Designing a nanobody against a MoaD/ThiS family protein

The target is a MoaD/ThiS family protein from a Spirochaetota bacterium.

Target sequence: MFKKKEIEIKVKLYSGLHKDASIDRYNPDEGYILKIPKGSRVRYVVKQLGLPDIYSLAYFCNGQRIGIFTKLREGDELSCFRPSGGG

Starting nanobody, numbered sequentially along the chain: QVQLVESGGGLVQAGGTLKLSCAASGSTSGIILMAWYRQAPGKQRELVASIFDYRDPYYADSVKGRFTISKDNAENTLYLRMNSLKPEDTAVYYCKALSVLYDRLTDYWGQGTQVTVSS

Structure prediction before any mutation:
């Protein structure tokens, strides 16, 4: 039994991305809670959520800009944005 | 670097209407979301409504159908029109802006405006 190898993260989806992920219940203040394998990177999460154009999205972890290959850790808050063209 | 100033609060009788304003100034080009929160005495601050990228507003269940959030892009001003006010809506109302600038995602808060609804 190997349950100790999961971590819990919070994902906040902006720019309408929660609709693209088909999340029916989505509270923008709480985000979406995920349990994922320890050592997972942003790419794993956003592929699991089915987000479009994942290499063109902007990612932040705990307020800091990060890349799609960045490793996530227990309790991290991942924020995902579609780049806005100002309008 | 973003300053938020709320206005439009006051004392109103139950069933009345108020319109809150939040003027944003400073480095406002990075703002991607604006929201209204409220805090009643002895309670935790709660999200009332938010608007992302000038579209798709969100409302808390307690205010849905009574409150309307909107933003004027030219004035960088966020509004909350509050109809059918109830004593339970009495709180300090805070404006929040979420900004992306220099690879930082930052929350900015106003100082609040008091709304008091008498029965």
């Amino acid at each position: 039994m190997f349950k100790k190898k999961e971590i819990e993260i919070k994902v906040k989806l902006y720019s309408g991305l929660h609709k693209d992920a088909s999340i029916d219940r989505y509270n923008p203040d709480e985000g979406y809670i995920l349990k994922i394998p320890k050592g997972s990177r942003v790419r794993y999460v956003v592929k699991q959520l089915g987000l479009p154009d994942i290499y063109s999205l902007a990612y932040f972890c705990n307020g800091q800009r990060i890349g799609i290959f960045t490793k996530l850790r227990e309790g991290d808050e991942l924020s995902c944005f579609r780049p806005s063209g100002g309008g | 670097q973003v300053q938020l100033v709320e206005s439009g609060g006051g004392l109103v009788q139950a069933g009345g209407t108020l319109k809150l304003s939040c003027a944003a100034s400073g480095s406002t080009s990075g703002i991607i979301l604006m929201a209204w929160y409220r805090q009643a005495p002895g309670k935790q601050r709660e999200l009332v409504a938010s608007i992302f990228d000038y579209r798709d507003p969100y409302y808390a269940d307690s205010v849905k159908g009574r409150f309307t959030i909107s933003k004027d892009n030219a004035e960088n001003t966020l509004y909350l029109r509050m109809n059918s006010l109830k004593p339970e809506d009495t709180a300090v109302y805070y404006c929040k802006a979420l900004s992306v600038l220099y690879d930082r995602l930052t929350d900015y808060w106003g100082q609040g405006t008091q709304v008091t609804v008498s029965s």

All structures and effects on binding described here are computer predictions, not measurements.

The first variant carries L105W in CDR3. The binder's Leu105 lies against the target's Phe60, Gly63 and Phe81 and makes a backbone-to-backbone hydrogen bond with Gly63. The variant underperforms the starting design in silico and is dropped. It cannot be placed reliably on the target, so there are no new contacts to read, but an indole may be too large for the space leucine fills.

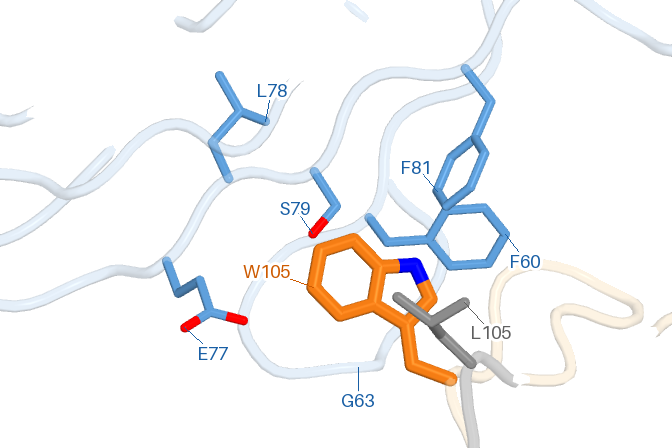
L105W superimposed on the earlier pose near target Phe60, Gly63 and Phe81, with the old side chain gray, the new one orange and target residues blue. Dashes in these pictures mark polar contacts in a single prediction; the text counts only contacts that most of the models share.

In CDR2, F52W enlarges a ring that touches the target's Ser15 and Phe81. This variant also underperforms in silico, and the starting design stays. Again no dependable binding mode emerges. Perhaps there is little room for extra bulk beside the Ser15 loop.

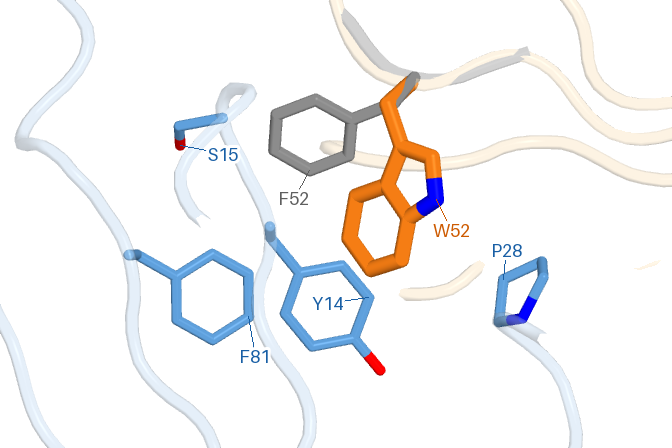
F52W superimposed on the earlier pose, with target Tyr14, Ser15, Pro28 and Phe81.

D103Y replaces a CDR3 aspartate that rests against the target's Arg65, forming a salt bridge with it and a hydrogen bond between their backbones. In silico, the variant underperforms the starting design and is set aside. Its placement is uncertain. Tyrosine cannot supply the negative charge that complements arginine, which is one plausible cost.

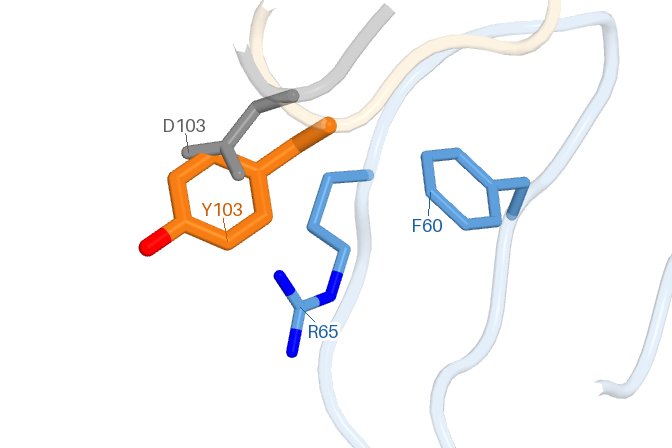
D103Y overlaid on the earlier pose, with target Phe60 and Arg65.

S99A removes the hydroxyl from a CDR3 serine that has no consistent contact with the target. The variant outperforms the starting design in silico by a wide margin and becomes the best design so far. Ala99 makes no lasting contact either, but the binder shifts on the target and its Leu105 loses touch with target Phe81. The contacts do not explain the gain, which may be an indirect effect on the shape of CDR3.

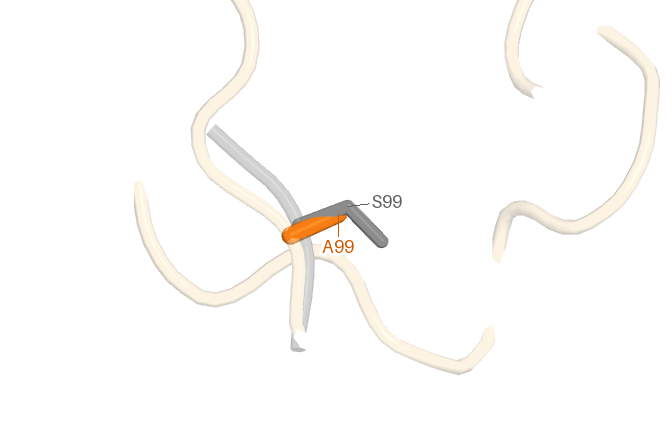
Close-up of S99A, with no target residue near enough to be drawn.

On this Ala99 background comes L33F, at a CDR1 leucine that leans on the target's Tyr14. It outperforms the best design so far in silico and is carried forward. Phe33 keeps the contact with Tyr14 and also reaches the target's Pro28. Aromatic rings pair well with both tyrosine and proline, so the larger side chain probably helps by spanning them.

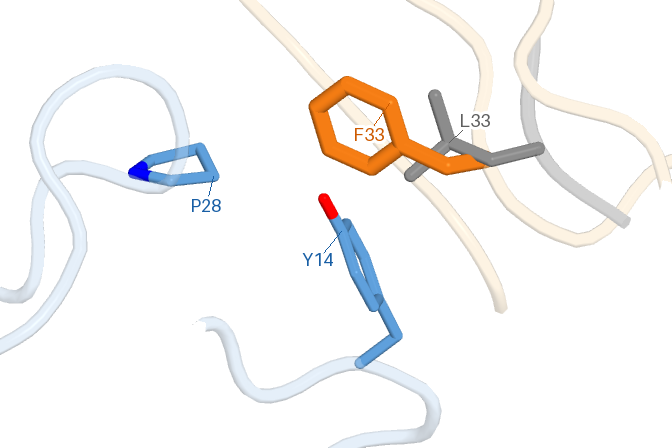
L33F with target Tyr14 and Pro28.

F52D puts a small, charged side chain in place of the CDR2 phenylalanine, which in the current pose touches only the target's Ser15. In silico it strongly outperforms the best design so far, and Asp52 joins Ala99 and Phe33. The aspartate stays against Ser15 and hydrogen-bonds to the backbone of target Ser15 and Gly16. Its neighbors engage too: the binder's Asp53 bonds to the backbone and side chain of Ser15, and its Tyr54 settles against that same residue, although its Asp56 loses a contact with target Lys19. A carboxylate is a good acceptor for exposed backbone NH groups, so it likely satisfies this loop in a way the ring could not, while letting CDR2 come closer.

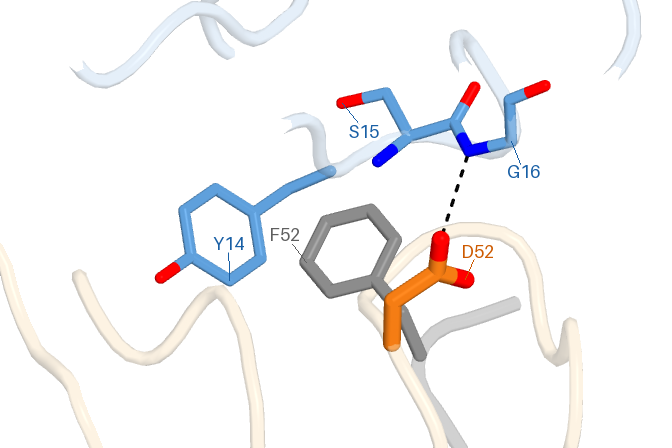
F52D with target Tyr14, Ser15 and Gly16.

Nearby in CDR2, S50F adds a ring where serine only grazes the target's Pro28. The variant underperforms the best design so far in silico, so Ser50 remains. Phe50 contacts target His18 and Pro28, but the interface rearranges around it. The binder's Leu47 trades target Pro28 and Asp29 for Asn27, and its Asp52 loses the bond to the Ser15 backbone. Binder Arg55 gains a salt bridge with target Asp20 while approaching the like-charged Arg82. The ring seems to displace more useful contacts than it adds.

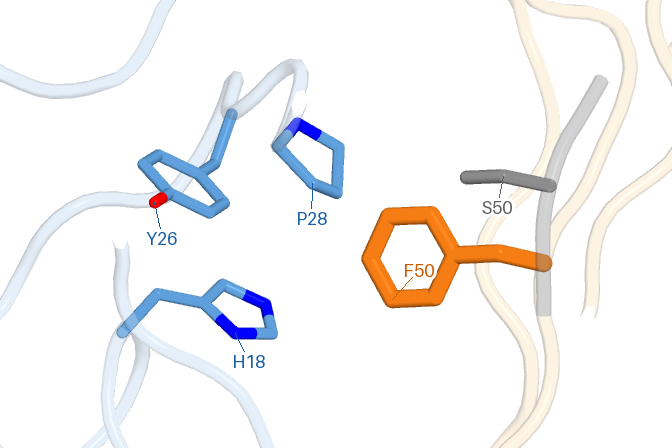
S50F with target His18, Tyr26 and Pro28.

L98Y changes a CDR3 leucine that sits against the target's Tyr14. The result underperforms in silico and is not kept. Tyr98 still touches Tyr14 and finds no new partner, while the binder's Leu105 loses the contact with target Phe81 that it has regained in the best design so far. The longer, more polar side chain may nudge CDR3 out of position.

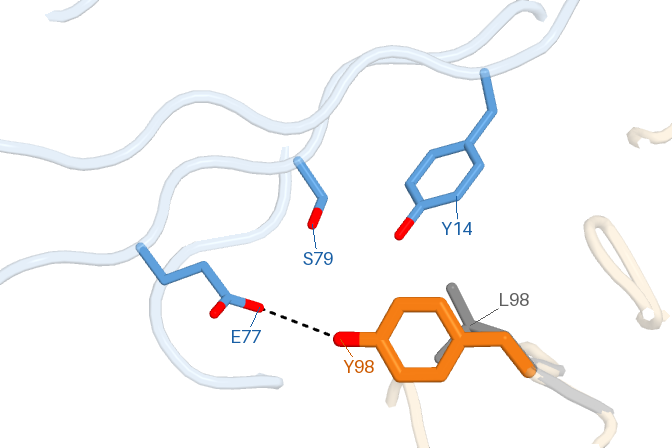
L98Y with target Tyr14, Glu77 and Ser79.

L105N swaps the CDR3 leucine for a polar residue of similar size, at the spot where it meets the target's Phe60, Gly63 and Phe81 and pairs with the Gly63 backbone. This variant underperforms heavily in silico and is discarded. No reliable arrangement of the complex is predicted. An amide is a poor partner for phenylalanine rings, and together with the tryptophan result this suggests that the site needs both nonpolar character and moderate size.

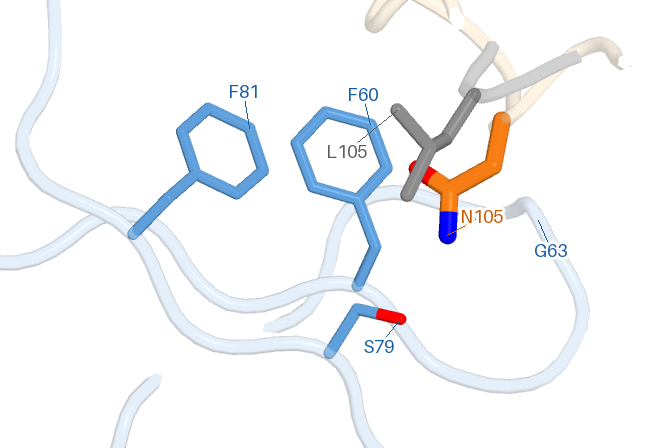
L105N overlaid on the earlier pose, with target Phe60, Gly63, Ser79 and Phe81.

With D52Y, a hydroxyl-bearing ring replaces the CDR2 aspartate that bonds to the backbone of target Ser15 and Gly16. The variant greatly underperforms the best design so far in silico, and Asp52 stays. Tyr52 lies against target Tyr14 instead and makes none of those bonds. The binder's Asp53 lets go of Ser15 as well, though its Asp56 regains the contact with target Lys19. This largely reverses the changes seen with F52D, supporting the idea that a ring here keeps CDR2 from engaging the loop.

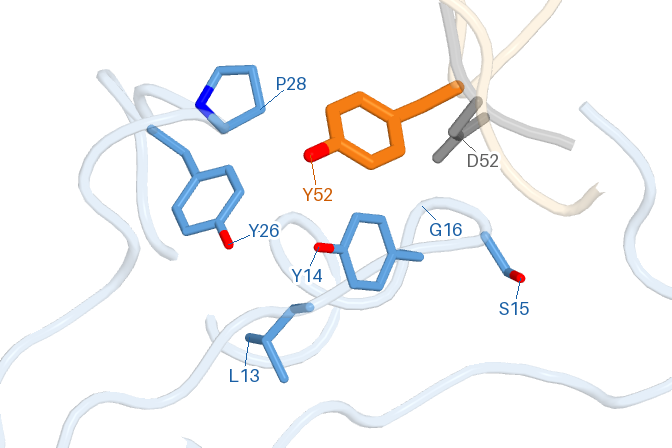
D52Y with target Tyr14, Ser15, Gly16 and Pro28.

One position along, D53Y replaces the aspartate that touches the target's Ser15 and hydrogen-bonds to its backbone and side chain. In silico the variant underperforms, leaving the best design so far unchanged. Tyr53 merely brushes target Gly87, and the binder's Asp56 loses a hydrogen bond to target His18. Tyrosine is probably too long to reproduce the close polar contacts of aspartate.

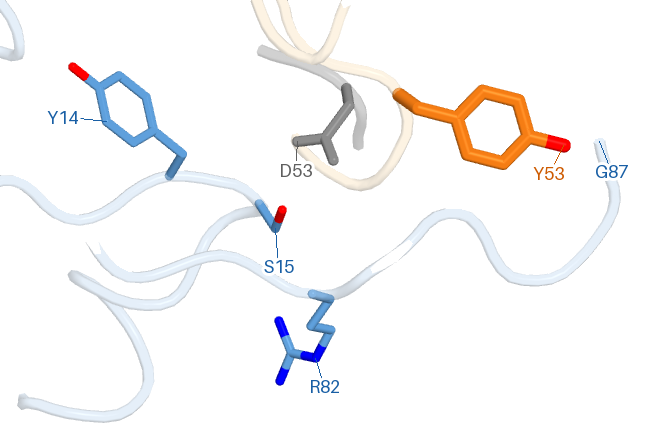
D53Y with target Tyr14, Ser15, Arg82 and Gly87.

R104F alters a CDR3 arginine that now only skims the target's Phe60, Asn62, Gly63 and Gln64. The variant performs on a par with the best design so far in silico and is not adopted. Phe104 rests on Gln64, and a backbone hydrogen bond appears between the binder's Tyr102 and target Arg65. Since such different side chains fare alike, this position probably contributes little through its side chain.

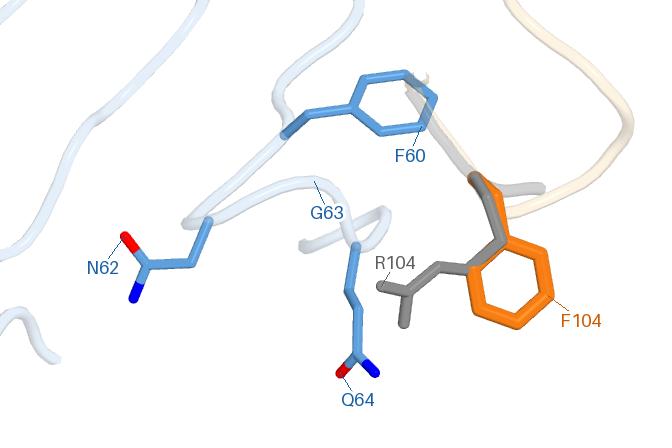
R104F with target Phe60, Asn62, Gly63 and Gln64.

D52N keeps the shape of the CDR2 aspartate but removes the charge from the group that bonds to the backbone of target Ser15 and Gly16. It underperforms in silico, so aspartate is retained. Asn52 loses the hydrogen bonds and is only loosely in touch with target Tyr14, Ser15 and Gly16. Small size alone is evidently not enough. The likely requirement is the carboxylate, whose oxygens are both strong acceptors.

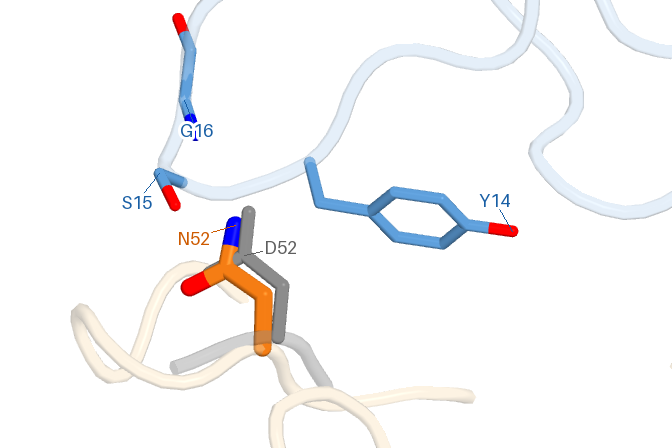
D52N with target Tyr14, Ser15 and Gly16.

V100W greatly enlarges a CDR3 valine that contacts the target's Phe60 and Phe81. In silico, this variant roughly matches the best design so far, and valine stays. Trp100 keeps both contacts and extends to target Pro83, but the binder's Asp103 loses its salt bridge with target Arg65. There appears to be room for bulk here, with the added contact perhaps offset by the lost charge pair.

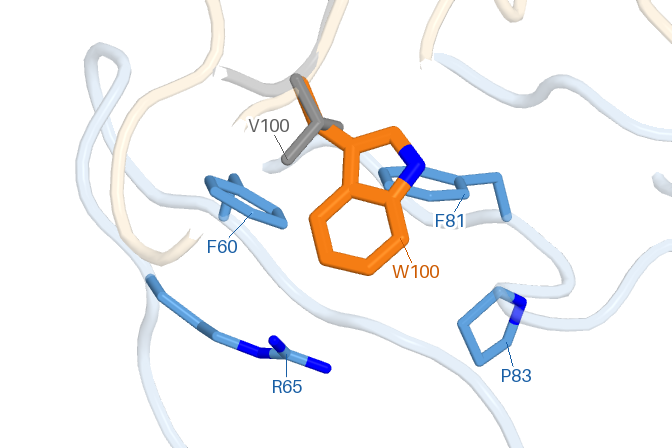
V100W with target Phe60, Arg65, Phe81 and Pro83.

In CDR2, Y54H substitutes a smaller ring for the tyrosine lying against the target's Ser15 and Arg82. The outcome in silico is essentially unchanged, and the mutation is not carried forward. His54 touches the same residues, suggesting that either flat ring serves and that the tyrosine hydroxyl matters little.

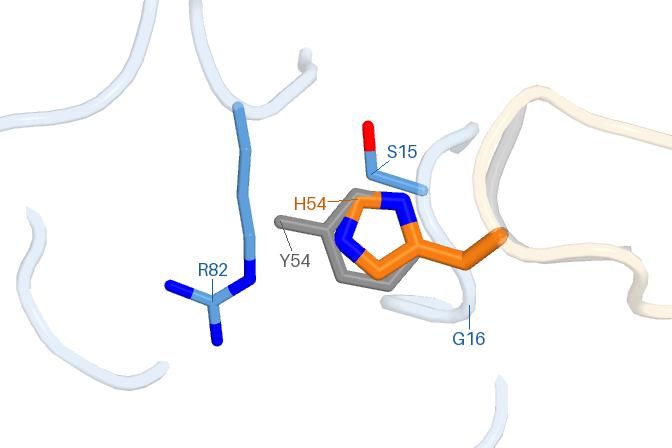
Y54H with target Ser15, Gly16 and Arg82.

I32T shortens a CDR1 isoleucine that bridges the target's Tyr14 and Phe81, and gives it a hydroxyl. The variant underperforms the best design so far by a large margin in silico and is dropped. Thr32 holds on to Phe81 but loses Tyr14, and the binder's Asp53 loses its hydrogen bonds and contact with target Ser15. Isoleucine probably both fills the nonpolar space between the rings and helps position CDR2.

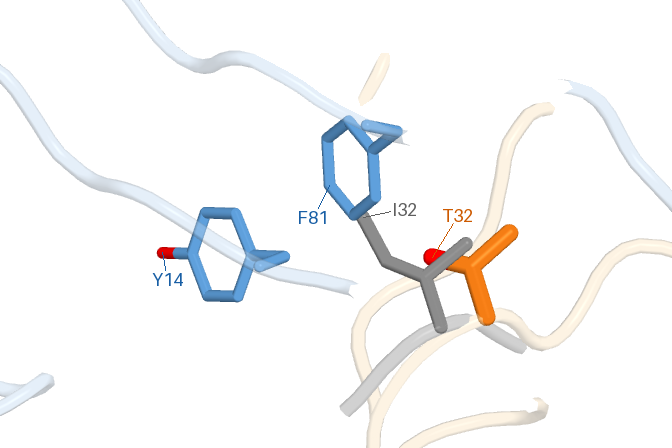
I32T with target Tyr14 and Phe81.

Y58P replaces a CDR2 tyrosine that lies along the target's Asn27 and Pro28 and hydrogen-bonds to Asn27. In silico it underperforms, and Tyr58 is kept. Pro58 has no persistent contact with the target. The binder's Leu47 loses target Asp29, and its Asp53 no longer bonds to Ser15. Binder Arg55 now touches target Gly16 and pairs with Asp20, but comes close to the positive Arg82. Losing the ring and constraining the backbone may both unsettle CDR2.

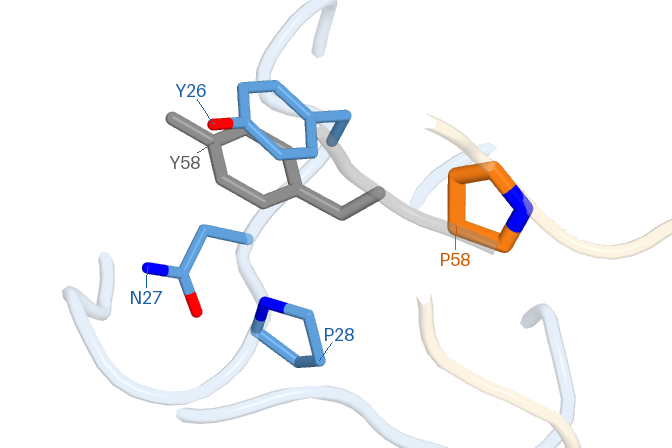
Y58P with target Tyr26, Asn27 and Pro28.

The best design overall combines L33F, F52D and S99A, and far outperforms the starting nanobody in silico, with a confidently predicted interface.

Final sequence: QVQLVESGGGLVQAGGTLKLSCAASGSTSGIIFMAWYRQAPGKQRELVASIDDYRDPYYADSVKGRFTISKDNAENTLYLRMNSLKPEDTAVYYCKALAVLYDRLTDYWGQGTQVTVSS

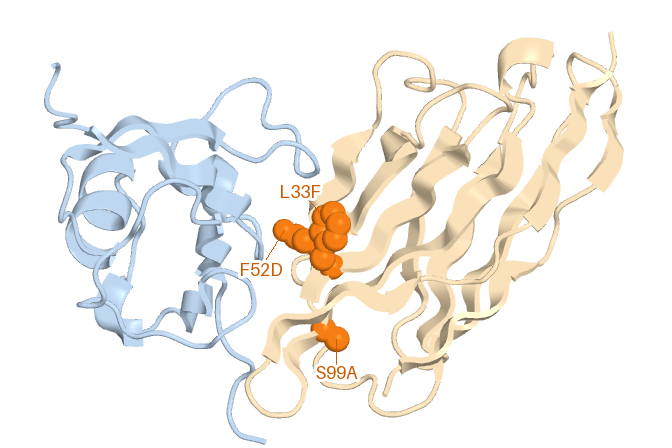
The whole final complex, with the target pale blue, the binder pale orange and the side chains that differ from the start as orange spheres.

For this target, the predictions favor a binder that combines nonpolar contact with short-range polar bonds. The target's Tyr14, Phe60 and Phe81 are covered by the binder's Ile32, Phe33, Leu98, Val100 and Leu105, with Phe33 also reaching target Pro28. Among the residues tried, isoleucine is preferred at 32, phenylalanine at 33 and leucine at 98 and 105, while alanine at 99 appears to help indirectly. The target's Ser15 and Gly16 call for aspartate at binder position 52, backed by another at 53. The binder's Tyr58 against target Asn27 and Pro28, and its Asp103 opposite target Arg65, also look worth keeping. Binder Tyr37, Leu47 and Asp56 complete the modelled interface, at target Pro28, Asp29, His18 and Lys19, but are not tested by mutation.

The predictions argue against bulky rings at binder positions 50, 52, 53, 98, 103 and 105, polar replacements at 32 and 105, a neutral amide at 52 and proline at 58. Positions 54, 100 and 104 accept the substitutions tried, with no predicted gain in binding.